The target is an N-acetyltransferase from Gulosibacter.

Target sequence: MTQANASDTTPAEYSYSKDPGNNRYVVHYDDEIVGFASYRELADGVHFDHTVVDQAHQGTGVASKLVRFALDDFERTSKLALIPDCSYVDAWLKRHPDYQHLTEARA

Starting binder sequence: MSDEKRRKFAKKLDKLLKKEFPSLSERVRENIINQLWRDYRDNGGKITRILVLAALYDATYDKKIAKKFAENADKFVKLAKEAA

Folding the sequences together gives this model.
């Protein structure tokens, strides 16, 4: 049995970036936006409220890498509490204890 | 001077937004349309479900309205393609 074809590998074909003018982090595949993680700053912190990846790109690890990219950037750029309104981000944090400190505001 | 294609796009989408989401203000509807037009222009003239959801979700965080956006996204995709 040969390995799955190269199109099943994800890191080289996806790019992740912040789109602050639209309050979202985005993932591109071949210059097309194929997913996003949206956020909104409110009085109690920064709410991550939606994580969406196009169906054709689900199951490839893209959503997890998008959330990691977003929370790495959030840690560098904000002292506010992360509020995981999105169930995907909430579950992701439970699987990644090193990021859980982000749910408290930092001085 | 205005872009005729953008005007037709905006008119059709605003009519759908008014019908399906009457509680949204004119300003919120304009923000959705403007964001979707920018994404359409910047993504090779394509309207996709992801871009529609991104524009709709940015406009409000009300979970009940967000669910209706997801349920109606295909209508917006179809109408936007017809207008463009």
């Amino acid at each position: 049995m040969t390995q799955a074809n190269a199109s099943d590998t994800t890191p080289a074909e996806y790019s992740y970036s912040k789109d602050p003018g639209n309050n979202r982090y985005v993932v591109h595949y071949d210059d097309e936006i194929v997913g996003f993680a949206s956020y909104r700053e409110l009085a109690d912190g920064v709410h991550f409220d939606h994580t969406v990846v196009d169906q054709a790109h689900q199951g490839t690890g893209v959503a997890s890498k998008l959330v990691r990219f977003a929370l790495d950037d959030f840690e560098r750029t904000s002292k506010l509490a992360l509020i995981p309104d999105c169930s995907y981000v909430d579950a992701w944090l439970k699987r990644h204890p090193d990021y859980q400190h982000l749910t408290e505001a930092r001085a | 001077m205005s872009d005729e294609k953008r005007r037709k796009f905006a008119k059709k989408l605003d009519k759908l937004l008014k019908k399906e989401f009457p509680s949204l203000s004119e300003r919120v509807r304009e923000n959705i349309i403007n964001q979707l037009w920018r994404d359409y222009r910047d993504n090779g003239g394509k309207i996709t479900r992801i871009l529609v959801l991104a524009a709709l979700y940015d406009a409000t965080y009300d979970k009940k309205i967000a669910k209706k956006f997801a349920e109606n996204a295909d209508k917006f995709v179809k109408l936007a393609k017809e207008a463009a």

All structures and binding effects here are model predictions, and experiments might show something different.

The first mutant carries L53G and ranks worse than the starting design, which remains the incumbent. The binder's Leu53, on helix 3, packs against Phe36 in a strand of the target, whereas the glycine version cannot be placed on the target with confidence. Glycine removes the hydrophobic side chain and tends to loosen a helix, and either effect could contribute.

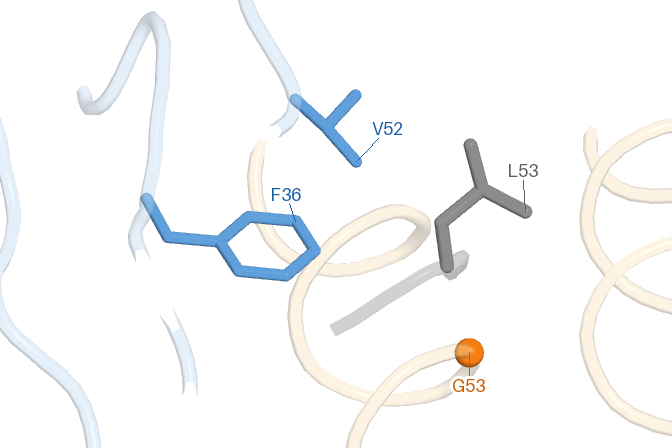
L53G laid onto the earlier design's pose, with the old side chain in gray, the new residue in orange and the target's Phe36 and Val52 in blue. Dashes in these pictures mark polar contacts in a single prediction; the discussion ignores those that don't recur across predictions.

Combining Q35S, L53W and A66L is disfavored by the calculation. In the incumbent, Gln35 on helix 2 rests against the target's Asn22, Leu53 meets its Phe36, and Ala66 on helix 4 grazes its His50. The mutant has no reliable binding arrangement. The larger tryptophan and leucine may crowd the interface, but no single replacement can be blamed.

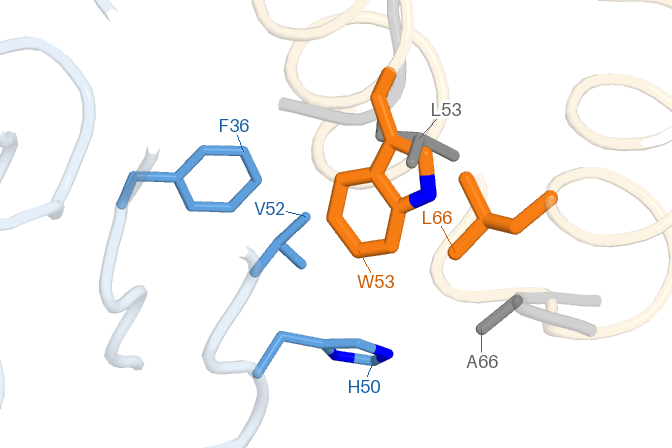
L53W and A66L with the target's Phe36, His50 and Val52.

With L53E, the modelled interface deteriorates. Leucine's packing on the target's Phe36 gives way to an uncertain placement of the whole binder. Glutamate suits a helix better than glycine does, so the two single replacements together suggest that the starting design relies on a nonpolar contact here.

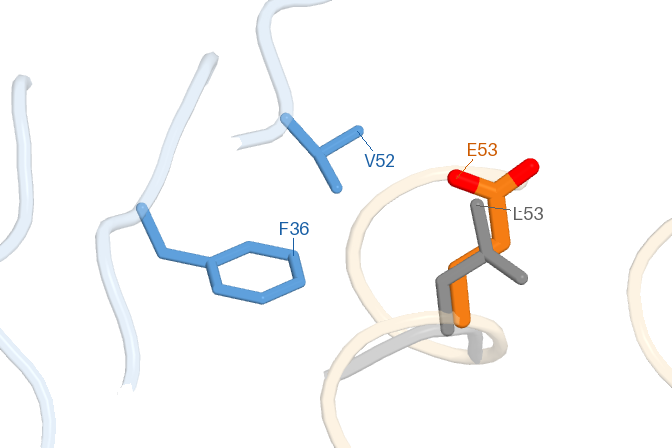
L53E laid onto the earlier design's pose, beside the target's Phe36 and Val52.

The triple mutant D42N, A54Y and Y61D ranks far better and becomes the incumbent, so all three replacements carry forward. On helix 3, the binder's Ala54 touches only the target's Phe36. Tyr54 spreads across the target's Asn22, Arg24, Phe36 and Ser38 and hydrogen bonds to the backbone of Asn22, as befits a broad ring with a polar tip. In a binder loop, Tyr61's packing on the target's Arg40 becomes a salt bridge from Asp61, albeit near the like-charged target Asp49. Binder position 42 makes no lasting contact in either form.

Elsewhere, the binder's Gln35 gains a hydrogen bond to the target's Asn22, while its Leu53 leaves Phe36 and its Asp58 loses a backbone hydrogen bond to Arg40. Tyr54 is a plausible source of the gain, though this mutant cannot apportion the credit.

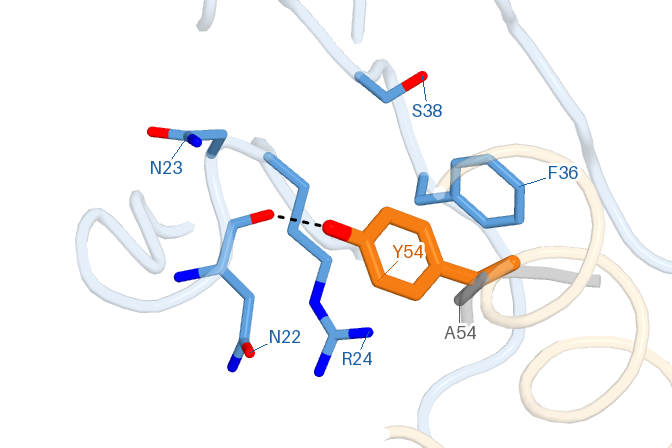
A54Y with the target's Asn22, Asn23, Arg24, Phe36 and Ser38.

D39S is expected to reduce affinity sharply. The binder's Asp39, on helix 2, forms a salt bridge with Arg24 on a target strand, and with serine there the model finds no convincing complex. Serine is shorter and uncharged, so the result suggests that this ion pair helps fix the binder in place.

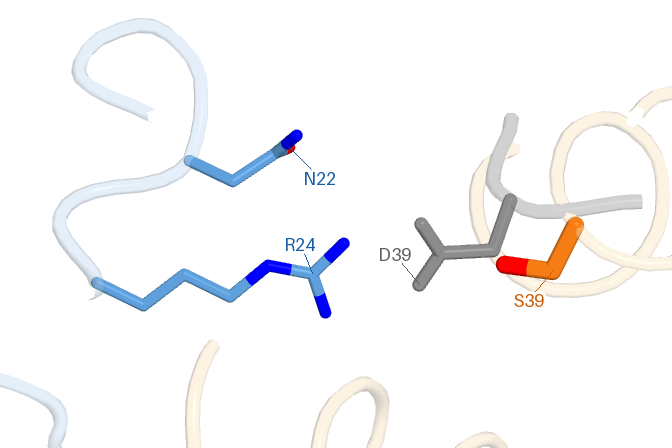
D39S with the target's Asn22 and Arg24.

The calculation strongly disfavors Y54M. Methionine still packs on the target's Arg24 and Phe36 and reaches its Ile33, but gives up tyrosine's contacts with Asn22 and Ser38, including the hydrogen bond. The binder's Gln35 also loses its bond to Asn22. Extra packing by the binder's Ile50 and Leu53 does not make up for this, which suggests that position 54 needs more than hydrophobic bulk.

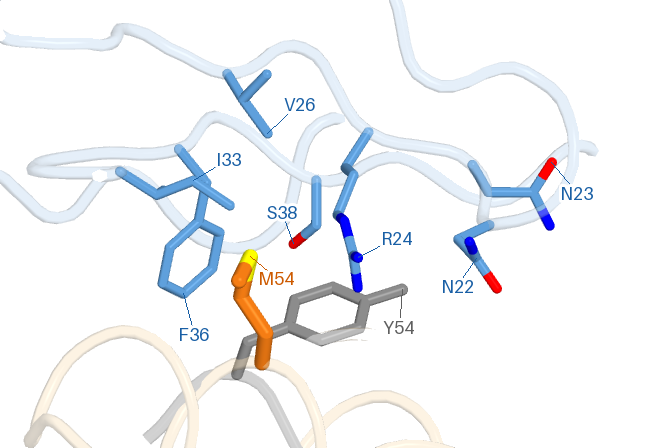
Y54M among target residues including Asn22, Arg24, Ile33, Phe36 and Ser38.

R38T leaves the ranking essentially unchanged, and the incumbent keeps its arginine. The binder's Arg38, on helix 2, hydrogen bonds to the target's loop residue Asn22, while the shorter threonine makes no persistent contact. That bond appears dispensable, perhaps because a long, flexible side chain gains little by exchanging water for a protein partner.

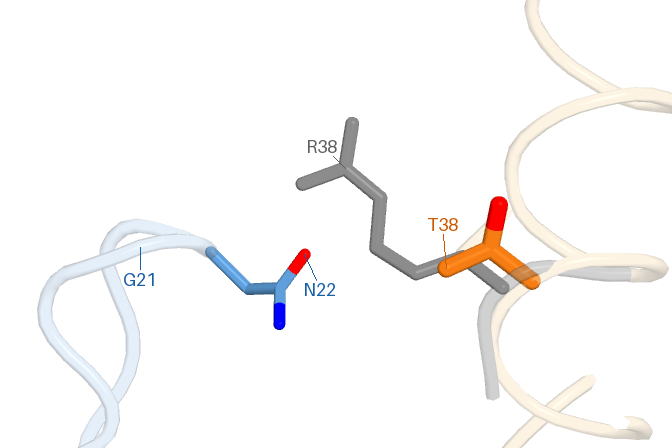
R38T with the target's Gly21 and Asn22.

The I50L mutant ranks worse. The binder's Ile50, on helix 3, lies against the target's Val34, Phe36 and Asp54. Leucine keeps Val34 and Phe36 and adds Ile33, Gly35 and Val52, but leaves Asp54, and the binder's Arg38 loses its hydrogen bond. Touching more residues need not mean fitting better: isoleucine branches closer to the backbone, and that shape may match this patch more closely.

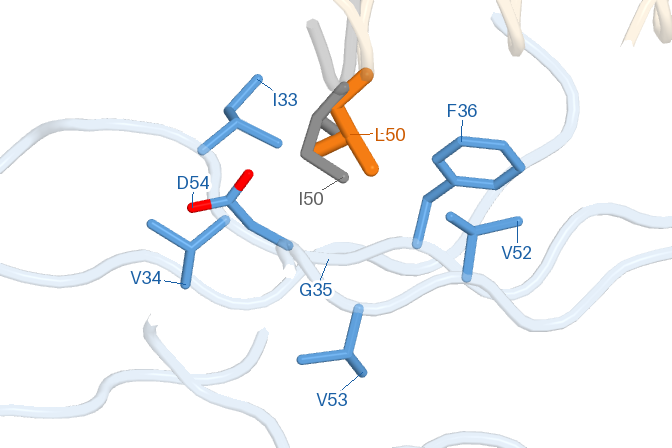
I50L beside target residues Ile33 to Phe36 and Val52 to Asp54.

When N43D, L51A and Y57H are made together, the modelled interface deteriorates severely. In the incumbent, the loop residue Asn43 brushes the target's Arg24 and Ile33, Leu51 on helix 3 packs on its Ile33, and Tyr57 on the same helix covers its Phe36, His50 and Val52. The mutant yields no dependable complex. Shrinking two packing residues at once is a plausible cause, although the added charge could also matter.

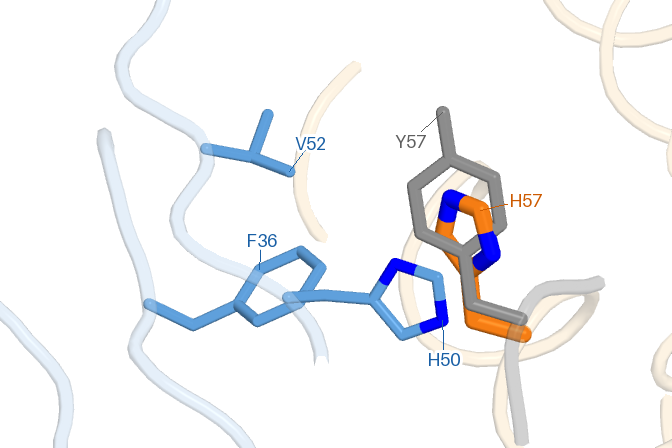
Y57H from the triple mutant, with the target's Phe36, His50 and Val52.

On its own, Y57H is expected to reduce affinity. The smaller, more polar histidine stays on the target's His50 but loses Phe36 and Val52, which probably explains the decline. The binder's Ile50 picks up the target's Val53, and its Arg38 lets go of Asn22. The setback is milder than in the triple mutant, suggesting that N43D, L51A or both add to the damage there.

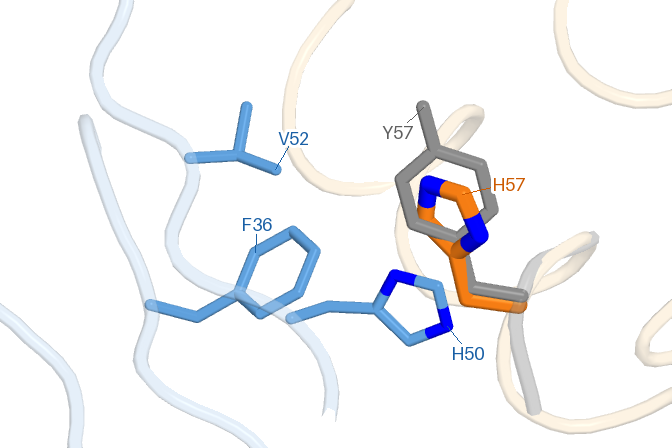
Y57H alone, with the target's Phe36, His50 and Val52.

A mutant with Q35M, K46E and L51A ranks far worse, and its position on the target is uncertain. Methionine cannot reproduce Gln35's hydrogen bond to the target's Asn22, and alanine offers much less than Leu51 to the target's Ile33. The binder's loop residue Lys46 lies at the edge of contact with the target's Glu32, so glutamate could introduce repulsion. L51A recurs here, but again its effect is entangled with others.

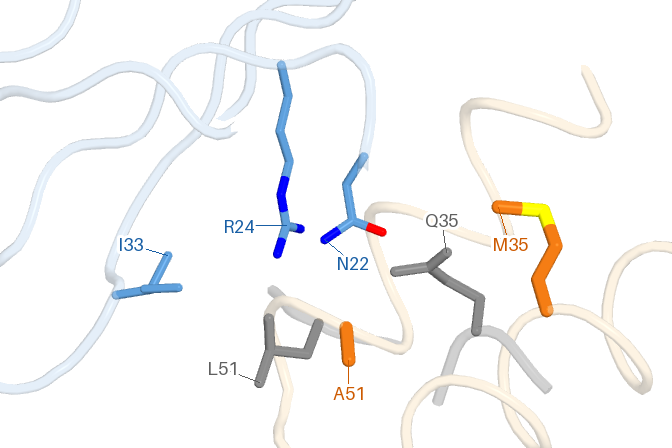
Q35M and L51A with the target's Asn22, Arg24 and Ile33.

Y57E is heavily disfavored by the calculation. Tyrosine's packing on the target's Phe36, His50 and Val52 is replaced by a complex the model cannot settle. Histidine at least retains a ring and some packing, whereas glutamate brings a charge to a largely nonpolar patch. Both results point to a need for a large aromatic side chain.

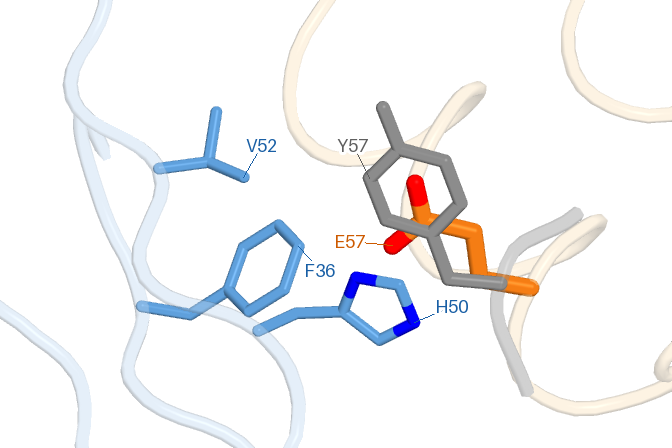
Y57E with the target's Phe36, His50 and Val52.

Together, Q35Y, L51F and D61E are predicted to reduce affinity greatly. They alter the binder residues that hydrogen bond to the target's Asn22, pack on its Ile33 and pair with its Arg40, and no trustworthy arrangement emerges. Glutamate preserves the charge, so crowding by the new rings is a tempting explanation, but the replacements are not tested separately.

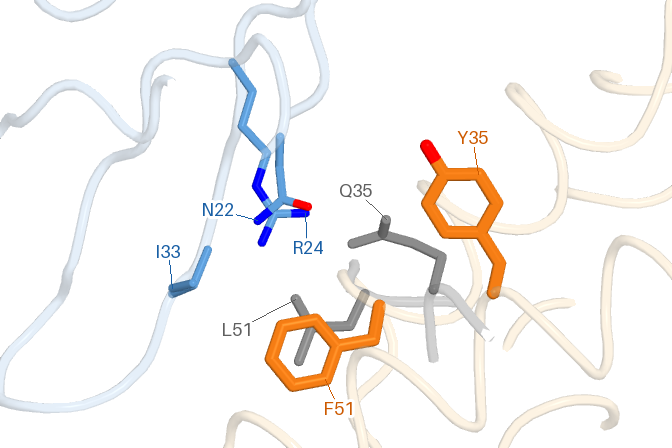
L51F and Q35Y with the target's Asn22, Arg24 and Ile33.

With D58S, the modelled interface improves, and this mutant becomes the incumbent. Asp58, on helix 3, has no stable target contact at this stage, and Ser58 only skims the target's Arg40. The larger change is next door: the backbone of the binder's Thr60 now hydrogen bonds to Arg40, while its Asp61 loses the salt bridge. A small, neutral residue may let the end of the helix and the following loop settle more comfortably around that arginine.

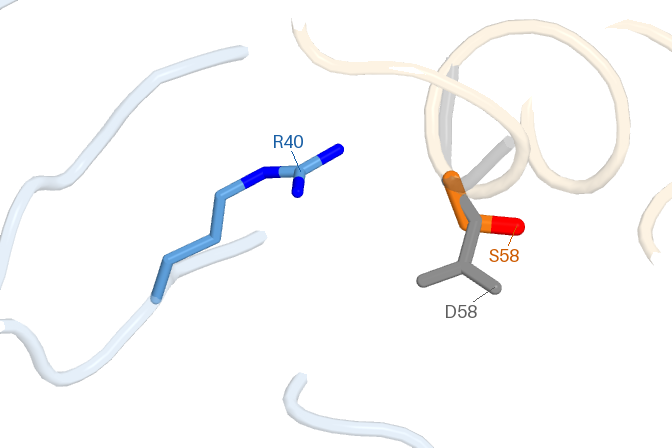
D58S with the target's Arg40.

The combination of E26K, I50T and K68Y ranks worse. Binder positions 26, on helix 2, and 68, on helix 4, stay clear of the target before and after. Thr50 keeps the target's Val34 and Phe36, adds Gly35 and hydrogen bonds to the backbone of Asp54, but loses Ile33. The binder's Asn43 gains a bond to the backbone of Ile33, while its Arg38 loses the one to Asn22. The new polar contacts may not repay the lost hydrophobic bulk, though the other replacements cloud that inference.

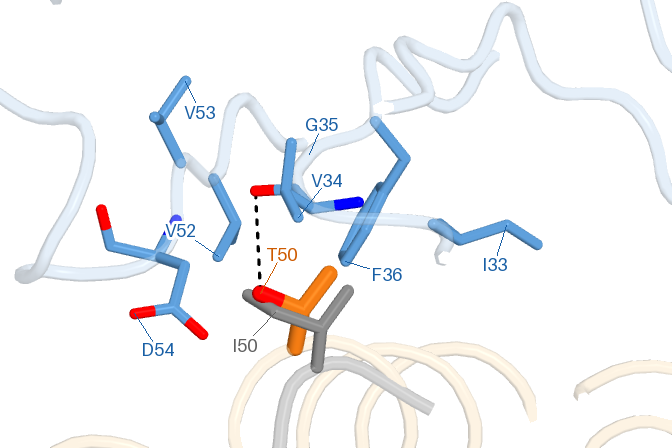
I50T beside target residues Ile33 to Phe36 and Val52 to Asp54.

Under D39N, the modelled interface deteriorates drastically. Asparagine is nearly the size of aspartate but has no charge, and the salt bridge to the target's Arg24 dwindles to a marginal contact. The binder's Gln35 loses its bond to Asn22, and the return of the salt bridge from its Asp61 to Arg40 does not compensate. Taken with D39S, this points to the negative charge as the key feature of position 39.

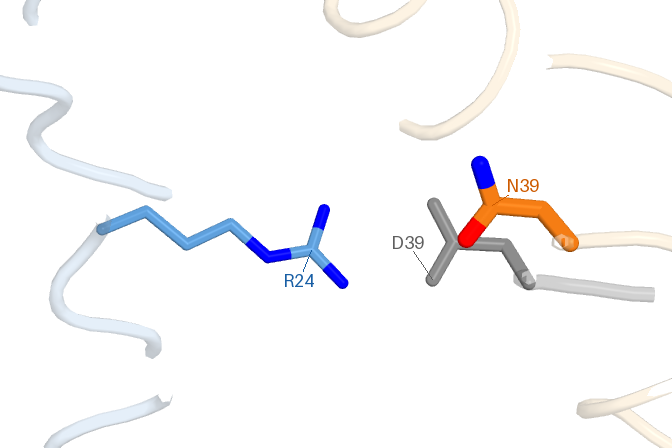
D39N with the target's Arg24.

Y54E ranks far worse. The tyrosine spans the target's Asn22, Arg24, Phe36 and Ser38, whereas the glutamate mutant has no well-defined placement, even though Arg24 might seem an inviting partner for an acid. Neither methionine's nonpolar chain nor glutamate's polar tip suffices, so the site probably rewards tyrosine's combination of a flat ring and a hydroxyl.

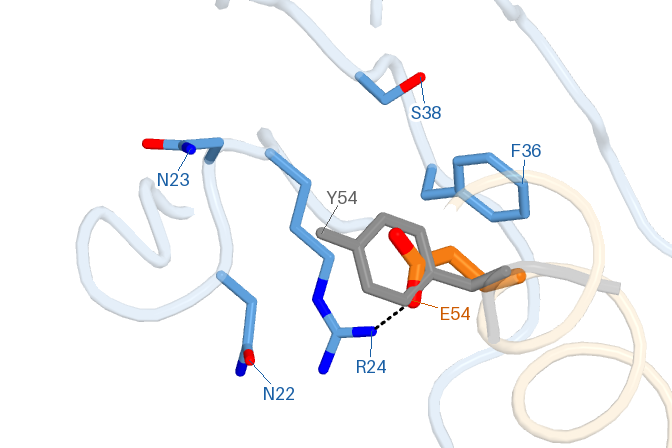
Y54E with the target's Asn22, Asn23, Arg24, Phe36 and Ser38.

K68Y by itself is favored by the calculation and joins the incumbent. Neither lysine nor tyrosine at this helix 4 position holds a contact with the target, so the contacts do not explain the gain; an effect on the binder's own fold is possible. The result also suggests that E26K, I50T or both account for the earlier decline of the mutant containing K68Y.

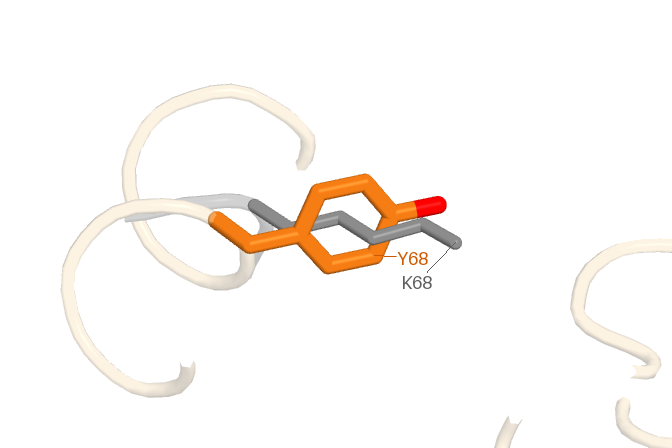
K68Y, with no target residue close enough to be drawn.

K46H is expected to reduce affinity, and the incumbent keeps its lysine. Both side chains make only glancing contact with the target's Glu32, though histidine's mostly neutral ring would weaken any attraction to it. The mutant also loses a hydrogen bond that the incumbent makes from the backbone of Tyr57 to the target's Arg40. The local contacts leave the cause unclear.

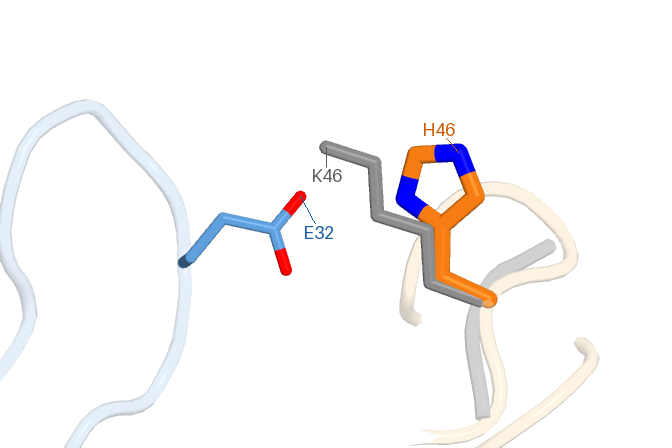
K46H with the target's Glu32.

The best design overall carries D42N, A54Y, D58S, Y61D and K68Y. It ranks far better than the starting design, and its interface is predicted with confidence.

Final binder sequence: MSDEKRRKFAKKLDKLLKKEFPSLSERVRENIINQLWRDYRNNGGKITRILVLYALYSATDDKKIAKYFAENADKFVKLAKEAA

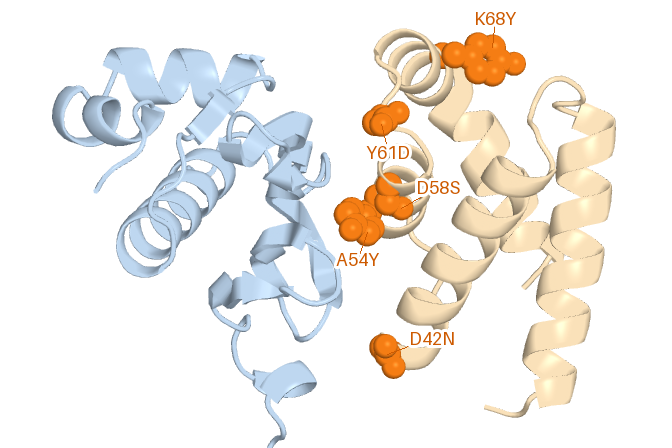
The final complex, with the target in pale blue, the binder in pale orange and the side chains that differ from the start as orange spheres.

The predictions favor a binder that covers the target's strand surface around Phe36 and secures it with specific polar contacts. The clearest preferences are an aspartate at binder position 39 to pair with the target's Arg24, and a tyrosine at 54 to lie across Arg24, Phe36 and Ser38 while bonding to the backbone of Asn22. A second tyrosine at 57 is favored against the target's Phe36 and His50, as is isoleucine at 50 against its Val34, Phe36, Val53 and Asp54.

Around this core, the binder's Leu51 and Asn43 pack on the target's Ile33, and its Gln35 bonds to Asn22. These are reasonable to keep, although they are only ever changed in combinations. The binder's Arg38 appears replaceable. Near the target's Arg40, the predictions favor serine over aspartate at binder position 58, with hydrogen bonds from the backbones of Tyr57 and Thr60 and no need for a salt bridge from Asp61. They also prefer lysine to histidine at 46 and tyrosine to lysine at 68, for less evident reasons.

The calculations argue against neutralizing binder position 39, giving up either tyrosine at 54 or 57, and placing acidic side chains against the target's Phe36. They also caution that added contacts, whether hydrophobic or polar, may not compensate for the loss of a side chain that already fits.